# Tuning a nanobody against SepF

The target is SepF, a cell division protein from Corynebacterium glutamicum. The binder is a 120-residue nanobody.

Target sequence: MSYQSTIVPVELHSFEDAQVIGGAFRDGDAVVFDMSLLSREEARRIVDFAAGLCFALRGKMQKIDSVTFAVVPELSNISTSELERAARIR

Starting design: QVQLQESGGGLVQAGGSLRLSCAASGSLSGLIQAGWYRQAPGKEREQVAGITRKGRTNYADSVKGRFTISRDNDTVYLQMNSLKPEDTAVYYCAAVLIGPDPYGTAPRYWGQGTQVTVSS

This is the structural model for those sequences.
Amino acid sequence: MSYQSTIVPVELHSFEDAQVIGGAFRDGDAVVFDMSLLSREEARRIVDFAAGLCFALRGKMQKIDSVTFAVVPELSNISTSELERAARIR
Amino acid sequence: QVQLQESGGGLVQAGGSLRLSCAASGSLSGLIQAGWYRQAPGKEREQVAGITRKGRTNYADSVKGRFTISRDNDTVYLQMNSLKPEDTAVYYCAAVLIGPDPYGTAPRYWGQGTQVTVSS
Repeated sequence: MSYQSTIVPVELHSFEDAQVIGGAFRDGDAVVFDMSLLSREEARRIVDFAAGLCFALRGKMQKIDSVTFAVVPELSNISTSELERAARIR
Repeated sequence: QVQLQESGGGLVQAGGSLRLSCAASGSLSGLIQAGWYRQAPGKEREQVAGITRKGRTNYADSVKGRFTISRDNDTVYLQMNSLKPEDTAVYYCAAVLIGPDPYGTAPRYWGQGTQVTVSS
């Protein structure tokens, strides 16, 4: 059974949407974010921001595909399959 | 700084119940997430249940419907019902809080553990 209560899917439209990633991650949720609408430069900035979040808030980053990444809190046990499903639902 | 202390473990017959408490020495107001974990002899520590800052919960498949995690401002709880011998383990609580050091990583705290033994 898939539980999405601790995985927040986010479609990013600009770099300012990094706040949505940060807020959800600080709330303790895993975040799957889609960068397909961003320029290459904005996407790189988002990935750097997400890496900083993982450092600051104790998380790990996973690449799902070329435009989709996830950040997962250290104390969460969330499988790659769960992250992939959350990415498709967006 | 926060210290976590588990209590409520013990010996119980299969089918019984226990309530674990994880008392924090300080406020959990900066909590990002907390959880209960267990480690049986010869096995790796596994998450049993988690709770986020906003109160979202998650459970291992093996305990869904039997265990309930909750918390208040300074304590995290695990209500364990319909206990089975396979639930025998040392149970640990853990928490990650936003810490006072803006230049460092959010501190993670572990309790010392409480033994739960379920006899058949």

Numbering runs sequentially along each chain, without an antibody scheme. All structures and binding effects here are model predictions, not experimental findings.

In the starting design, the binder's Gln33, Tyr37, Gln47, Ala94, Val96 and Trp110 gather around the target's Leu75. CDR2 forms salt bridges with the target's Asp27 and Asp29, while CDR3 lies along its Ala56, Leu57 and Arg58. Each trial mutates the best design so far, called the template.

## The loops facing Asp27, Leu57 and Leu75

Trial 1. If we swap in I32T+R53K+A94I, does the binder hold the target differently? Prediction: yes, far more weakly.

In the template, CDR1's Ile32 rests against target Leu57, CDR2's Arg53 forms a salt bridge with target Asp27, and CDR3's Ala94 touches target Leu75. The variant has no reliable placement, so its contacts are unknown and blame cannot be divided.

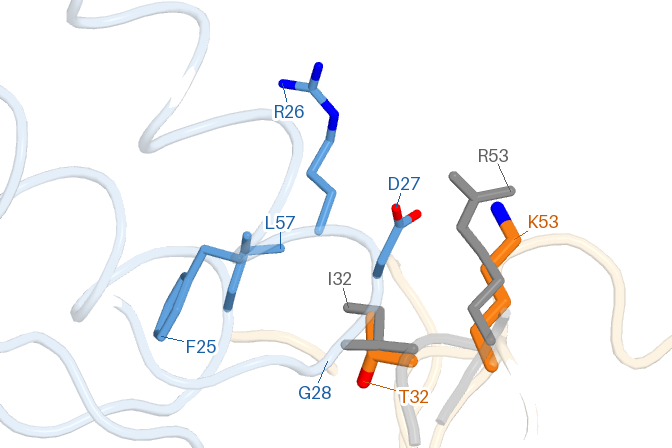
I32T and R53K near target Arg26, Asp27 and Leu57, with old side chains gray, new ones orange and target residues blue. The close-ups each come from a single predicted structure, whose polar contacts are dashed; the description keeps to bonds found in a majority of the models.

Trial 2. What would you expect from N58S+A106G? Prediction: much weaker binding.

CDR2's Asn58 only grazes target Thr6, but CDR3's Ala106 touches target Leu57 and hydrogen-bonds through its backbone to target Ala56 and Arg58. The variant's position is uncertain. Glycine removes a methyl group and may loosen that backbone.

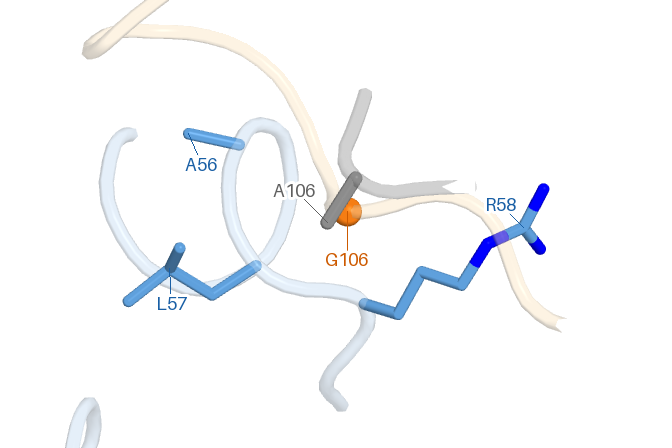
A106G, overlaid on the earlier pose, with target Ala56, Leu57 and Arg58.

Trial 3. Is the effect of R53K+A94L on affinity positive, negative or null? Prediction: strongly negative.

No dependable complex emerges. Lysine keeps the charge of binder Arg53 but lacks its forked tip for engaging target Asp27. Leucine, like isoleucine earlier, may overfill the space beside target Leu75.

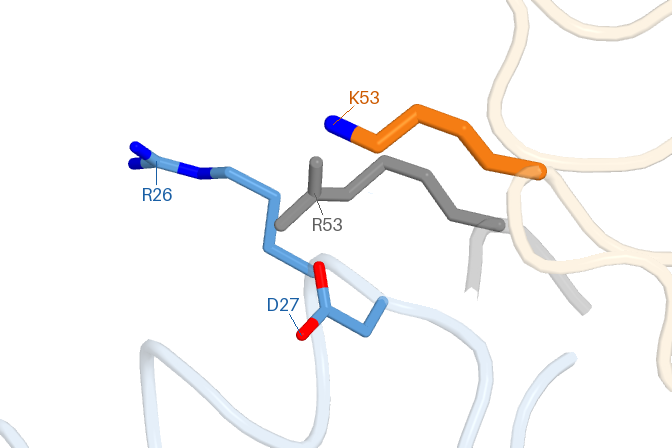
R53K with target Arg26 and Asp27.

Trial 4. Which direction does binding move with I32P+V96G? Prediction: sharply downward.

Both mutations alter hydrophobic contacts: binder Ile32 with target Leu57, and CDR3's Val96 with target Arg58 and Leu75. The variant finds no clear seat, perhaps because proline constrains CDR1 or glycine leaves a cavity.

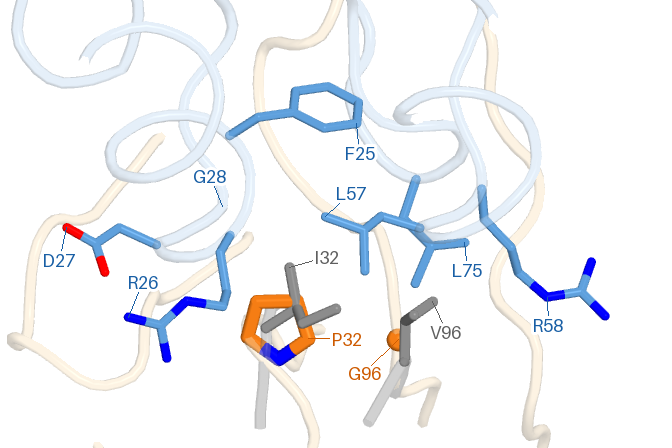
I32P and V96G, overlaid on the earlier pose, with target Leu57, Arg58 and Leu75.

## The edges of CDR2 and CDR3

Trial 5. Does T52L+R108Y improve on the template? Prediction: no, it is a large step backward.

CDR2's Thr52 sits against target Gly28. CDR3's Arg108 forms a salt bridge with target Glu74, although it lies near the like-charged target Arg58. The variant cannot be placed reliably; leucine may crowd the glycine, and tyrosine cannot form the salt bridge.

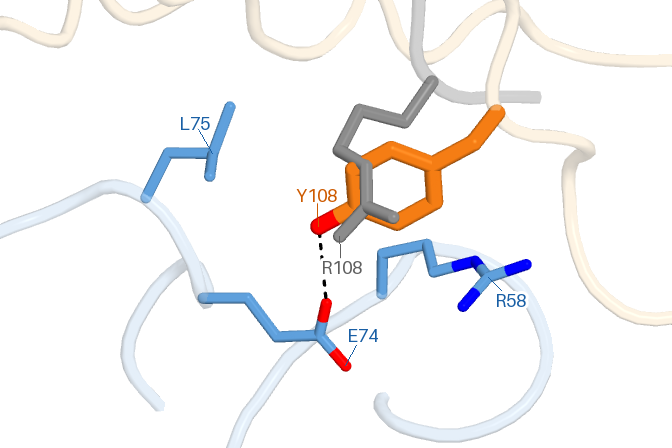
R108Y with target Arg58, Glu74 and Leu75.

Trial 6. With R53A+R56M+T105I, does the binder's grip change? Prediction: yes, it loosens greatly.

CDR2's Arg53 and Arg56 pair with target Asp27 and Asp29, and CDR3's Thr105 hydrogen-bonds to the backbone of target Phe55. The replacements are all nonpolar, which plausibly explains why no convincing complex forms.

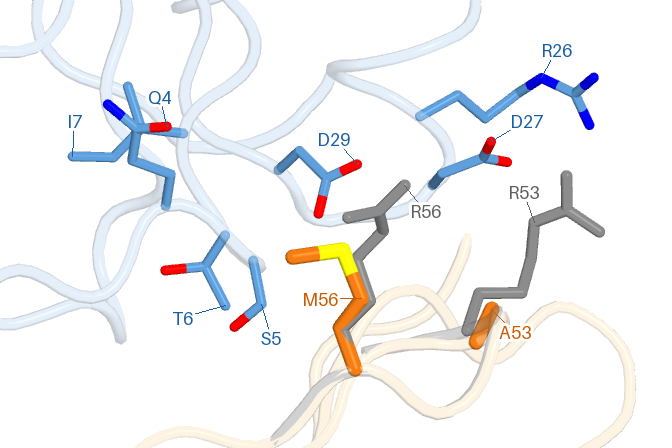
R56M and R53A, overlaid on the earlier pose, with target Thr6, Asp27 and Asp29.

Trial 7. What would you expect from G55D+L97I? Prediction: stronger binding.

Neither position 55 in CDR2 nor 97 in CDR3 touches the target consistently, before or after. Contacts do not explain the gain, though loop shape might. Both mutations join the template.

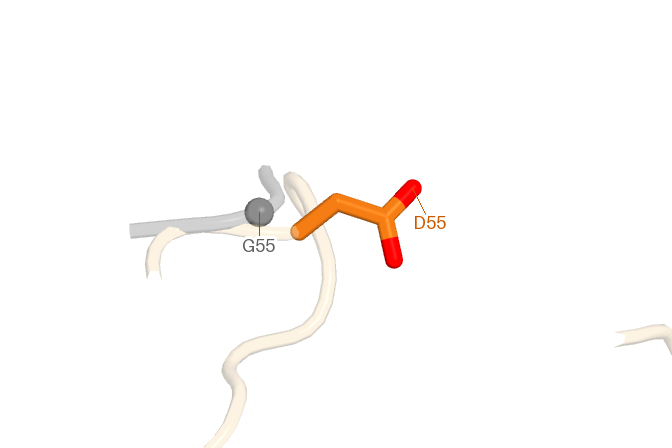
G55D, with no target residue close enough to draw.

Trial 8. Is the effect of I98N+R108Y positive, negative or null? Prediction: heavily negative.

CDR3's Ile98 now nestles against target Arg26 and Leu57, and asparagine offers less nonpolar surface. Tyrosine again removes the binder's salt bridge to target Glu74. Either could matter, and the variant's position remains unresolved.

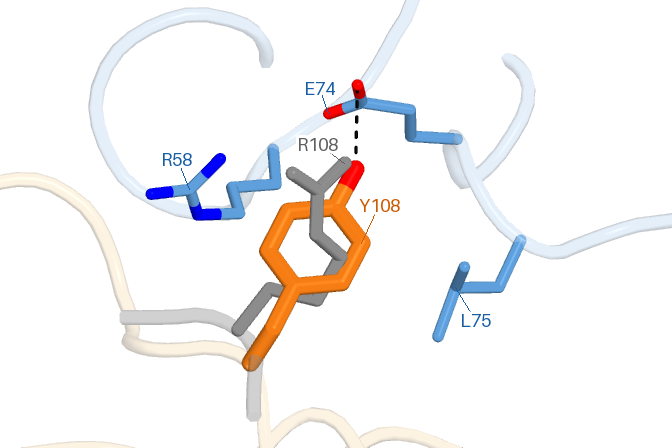
R108Y beside target Arg58, Glu74 and Leu75.

Trial 9. Which way does binding move with T105L+A106D? Prediction: steeply downward.

In this template, binder Thr105 only brushes target Ala56, while binder Ala106 keeps its backbone bond to that residue and its contact with target Leu57. No trustworthy arrangement results. Aspartate probably fits poorly against the leucine.

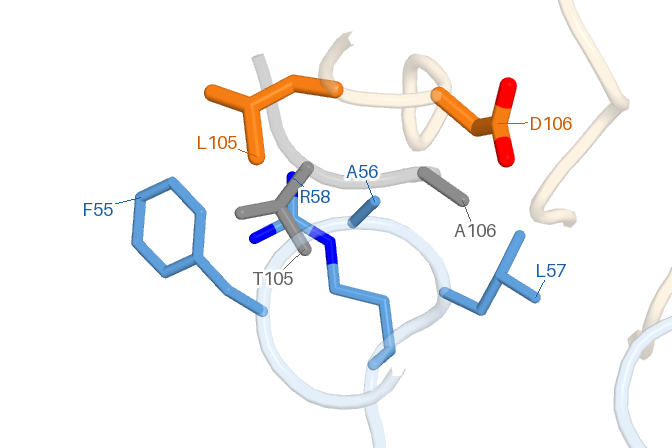
A106D and T105L with target Ala56, Leu57 and Arg58.

## The stretches facing Asp29 and Arg58

Trial 10. Is R56I+P107H an improvement on the template? Prediction: no, a major setback.

Binder Arg56 lies against target Thr6 and pairs with target Asp29, while CDR3's Pro107 just reaches target Arg58. The variant has no settled position. Isoleucine cannot complement the aspartate, and histidine adds bulk.

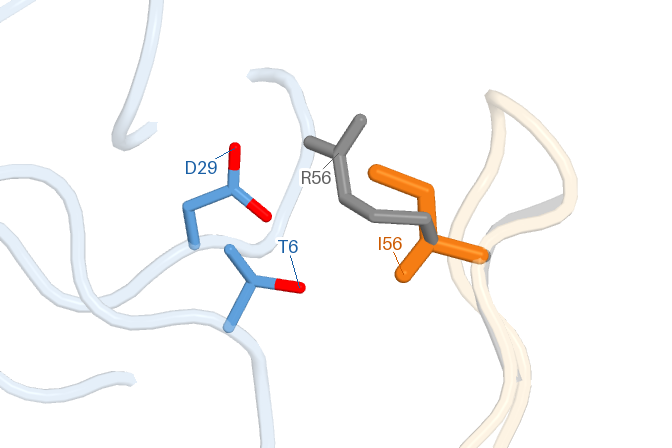
R56I, overlaid on the earlier pose, with target Thr6 and Asp29.

Trial 11. Does swapping in R56T+A94P+T105V change the hold? Prediction: yes, it weakens drastically.

Threonine gives up the binder's charge facing target Asp29, proline may distort the backbone beside target Leu75, and valine alters a slight contact with target Ala56. With no reliable placement, these effects cannot be separated.

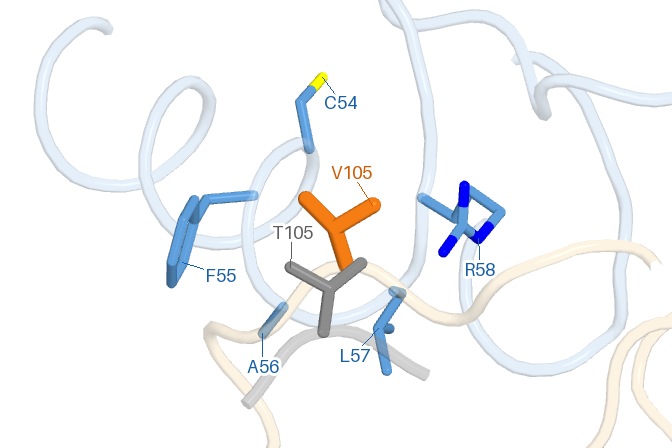
T105V, overlaid on the earlier pose, with target Phe55, Ala56 and Leu57.

Trial 12. What should we expect from R56S+V96E+G104I? Prediction: far weaker binding.

Binder Arg56 again loses its charge, and CDR3's Gly104, which skims target Ala56, gains a branched side chain. Glutamate at binder position 96 might suit target Arg58, but would also put charge beside target Leu75. The modelled complex is unreliable.

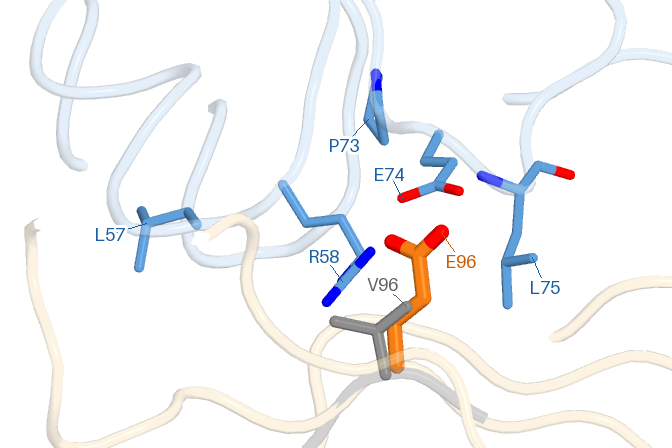
V96E, overlaid on the earlier pose, with target Arg58, Glu74 and Leu75.

Trial 13. Is the effect of P107A+R108S positive, negative or null? Prediction: positive.

Binder Ala107 grazes target Arg58 as proline did. Binder Ser108 gives up the salt bridge but hydrogen-bonds to both target Arg58 and Glu74, and binder Gln33 gains a bond to that glutamate's backbone. A small polar side chain may relieve repulsion while keeping both partners, though neither mutation is tested alone. Both are carried forward.

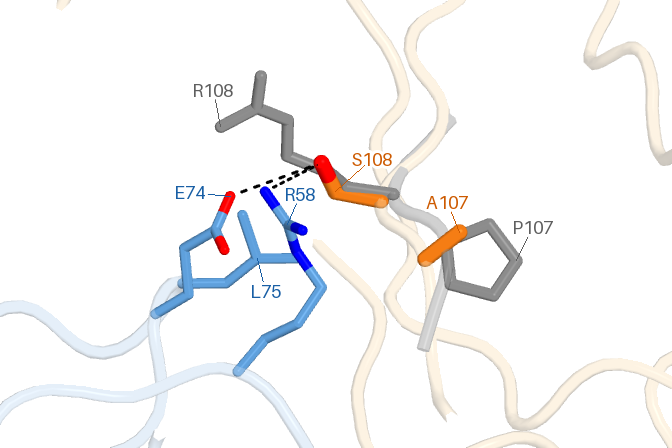
R108S and P107A with target Arg58, Glu74 and Leu75.

Trial 14. Where does binding go with R56L+S108V? Prediction: a long way down.

Here binder Arg56 touches target Thr6 without a steady salt bridge, and binder Ser108 bonds to target Arg58 and Glu74. The variant cannot be positioned with confidence. Valine lacks serine's hydroxyl, and both replacements probably suit these polar surroundings poorly.

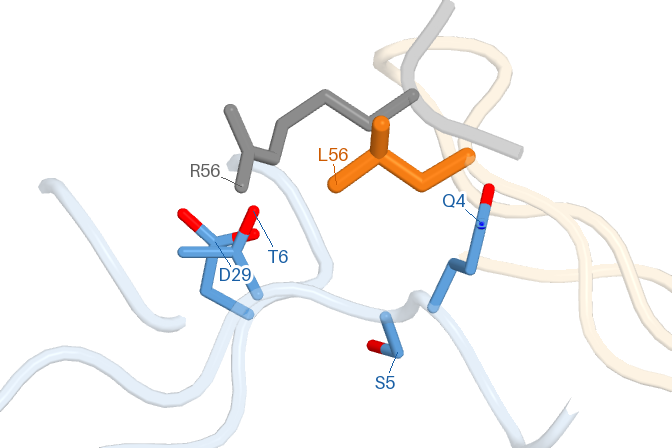
R56L with target Thr6 and Asp29.

## The surfaces facing Arg26, Gly28 and Leu57

Trial 15. Does I32L+I98Q+S108A improve on the template? Prediction: no, it is a step backward.

Binder Leu32 and Gln98 preserve contact with target Leu57, and the glutamine trades packing against target Arg26 for a hydrogen bond. Binder Ala108 merely brushes target Arg58 and Glu74, and binder Gln33 loses its bond to the glutamate's backbone. The missing hydroxyl is a plausible cause, but is not isolated.

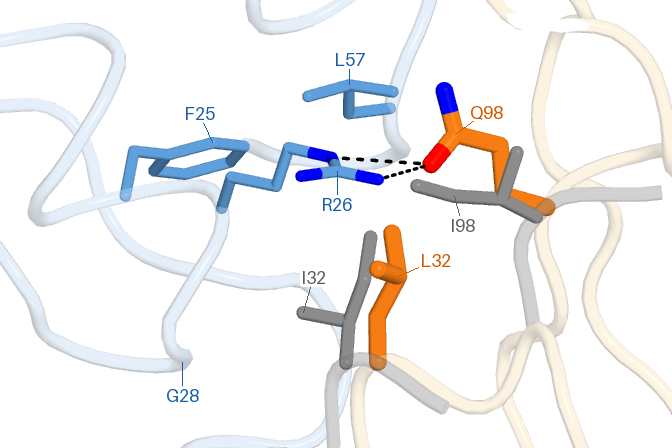
I32L and I98Q with target Arg26 and Leu57.

Trial 16. If we introduce T52L+Y59I+G104I, does the hold change? Prediction: yes, much of it is lost.

Binder Thr52 lies against target Gly28, CDR2's Tyr59 makes no lasting contact, and binder Gly104 skims target Leu57. No credible placement appears. T52L and G104I each featured in an earlier loss, so crowding is possible.

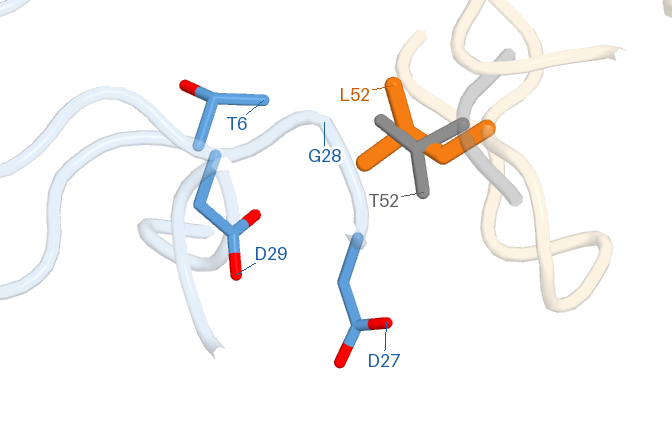
T52L with target Asp27, Gly28 and Asp29.

Trial 17. What would you expect from G99L+D101N+G104D? Prediction: tighter binding.

CDR3 positions 99 and 101 have no consistent target contact in either design, and binder Asp104 skims target Leu57 as glycine did. These contacts leave the gain unexplained, although position 104 evidently can accept a side chain. All three mutations enter the template.

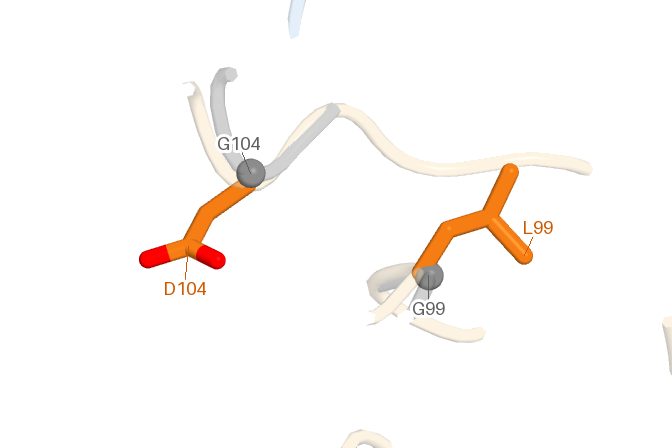
G104D and G99L, with no target residue close enough to draw.

Trial 18. Is the effect of R56S+T57Y positive, negative or null? Prediction: negative.

Binder Arg56 pairs with target Asp29 in this template, whereas serine makes no stable contact. CDR2's Tyr57 reaches target Ser2, Tyr3 and Gln4, which threonine did not, but only lightly. Binder Ser108 also loses its packing against target Arg58. The light new contacts apparently do not offset the losses.

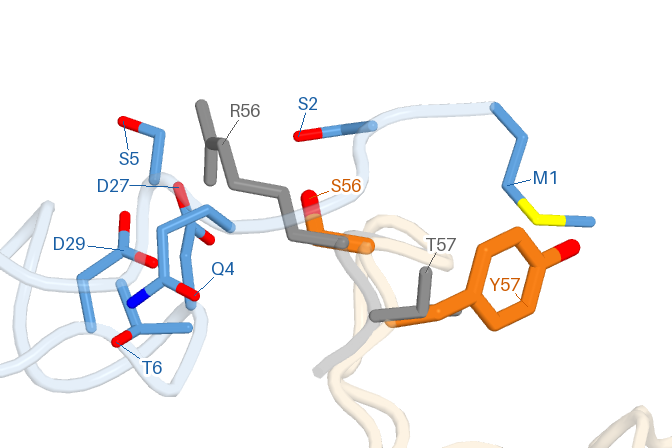
R56S and T57Y with target Ser2, Gln4, Thr6 and Asp29.

## What SepF wants from a binder

The best design comes from trial 17 and carries G55D+L97I+G99L+D101N+G104D+P107A+R108S. It is predicted to bind far better than the starting design, with moderate confidence in its interface.

Final design: QVQLQESGGGLVQAGGSLRLSCAASGSLSGLIQAGWYRQAPGKEREQVAGITRKDRTNYADSVKGRFTISRDNDTVYLQMNSLKPEDTAVYYCAAVIILPNPYDTAASYWGQGTQVTVSS

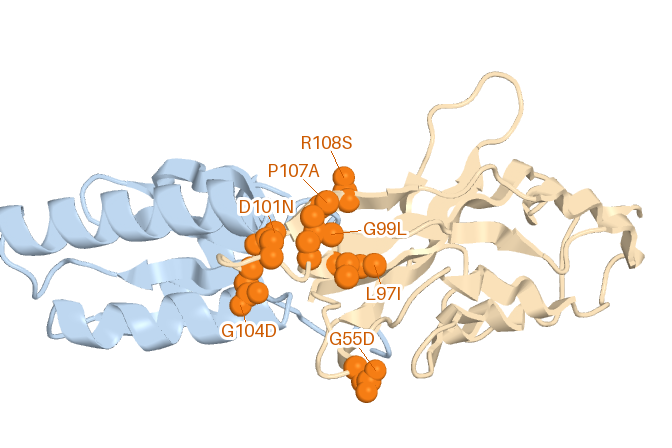
The final complex, with the target pale blue, the binder pale orange and side chains changed from the start as orange spheres.

Every trial combines mutations, so preferences at single positions are inferences. Around target Leu75, the predictions favor the binder's small Ala94 and nonpolar Val96, with Gln33, Tyr37 and Gln47 hydrogen-bonding to the target backbone. Against target Leu57, they favor the binder's hydrophobic Ile32, Ile98 and Ala106, the last also bonding to the backbone of target Ala56.

Facing target Asp27, Gly28 and Asp29, the predictions favor the binder's Arg53, compact Thr52 and Arg56. Beside target Arg58 and Glu74, they favor a small hydrogen-bonding side chain, Ser108, tested alongside Ala107.

The predictions argue against replacing either CDR2 arginine, enlarging binder positions 52 or 94, putting glycine or an acidic residue at 96 or 106, and using aromatic or nonpolar side chains at 108. The more promising places to vary are loop positions at the fringe of the interface.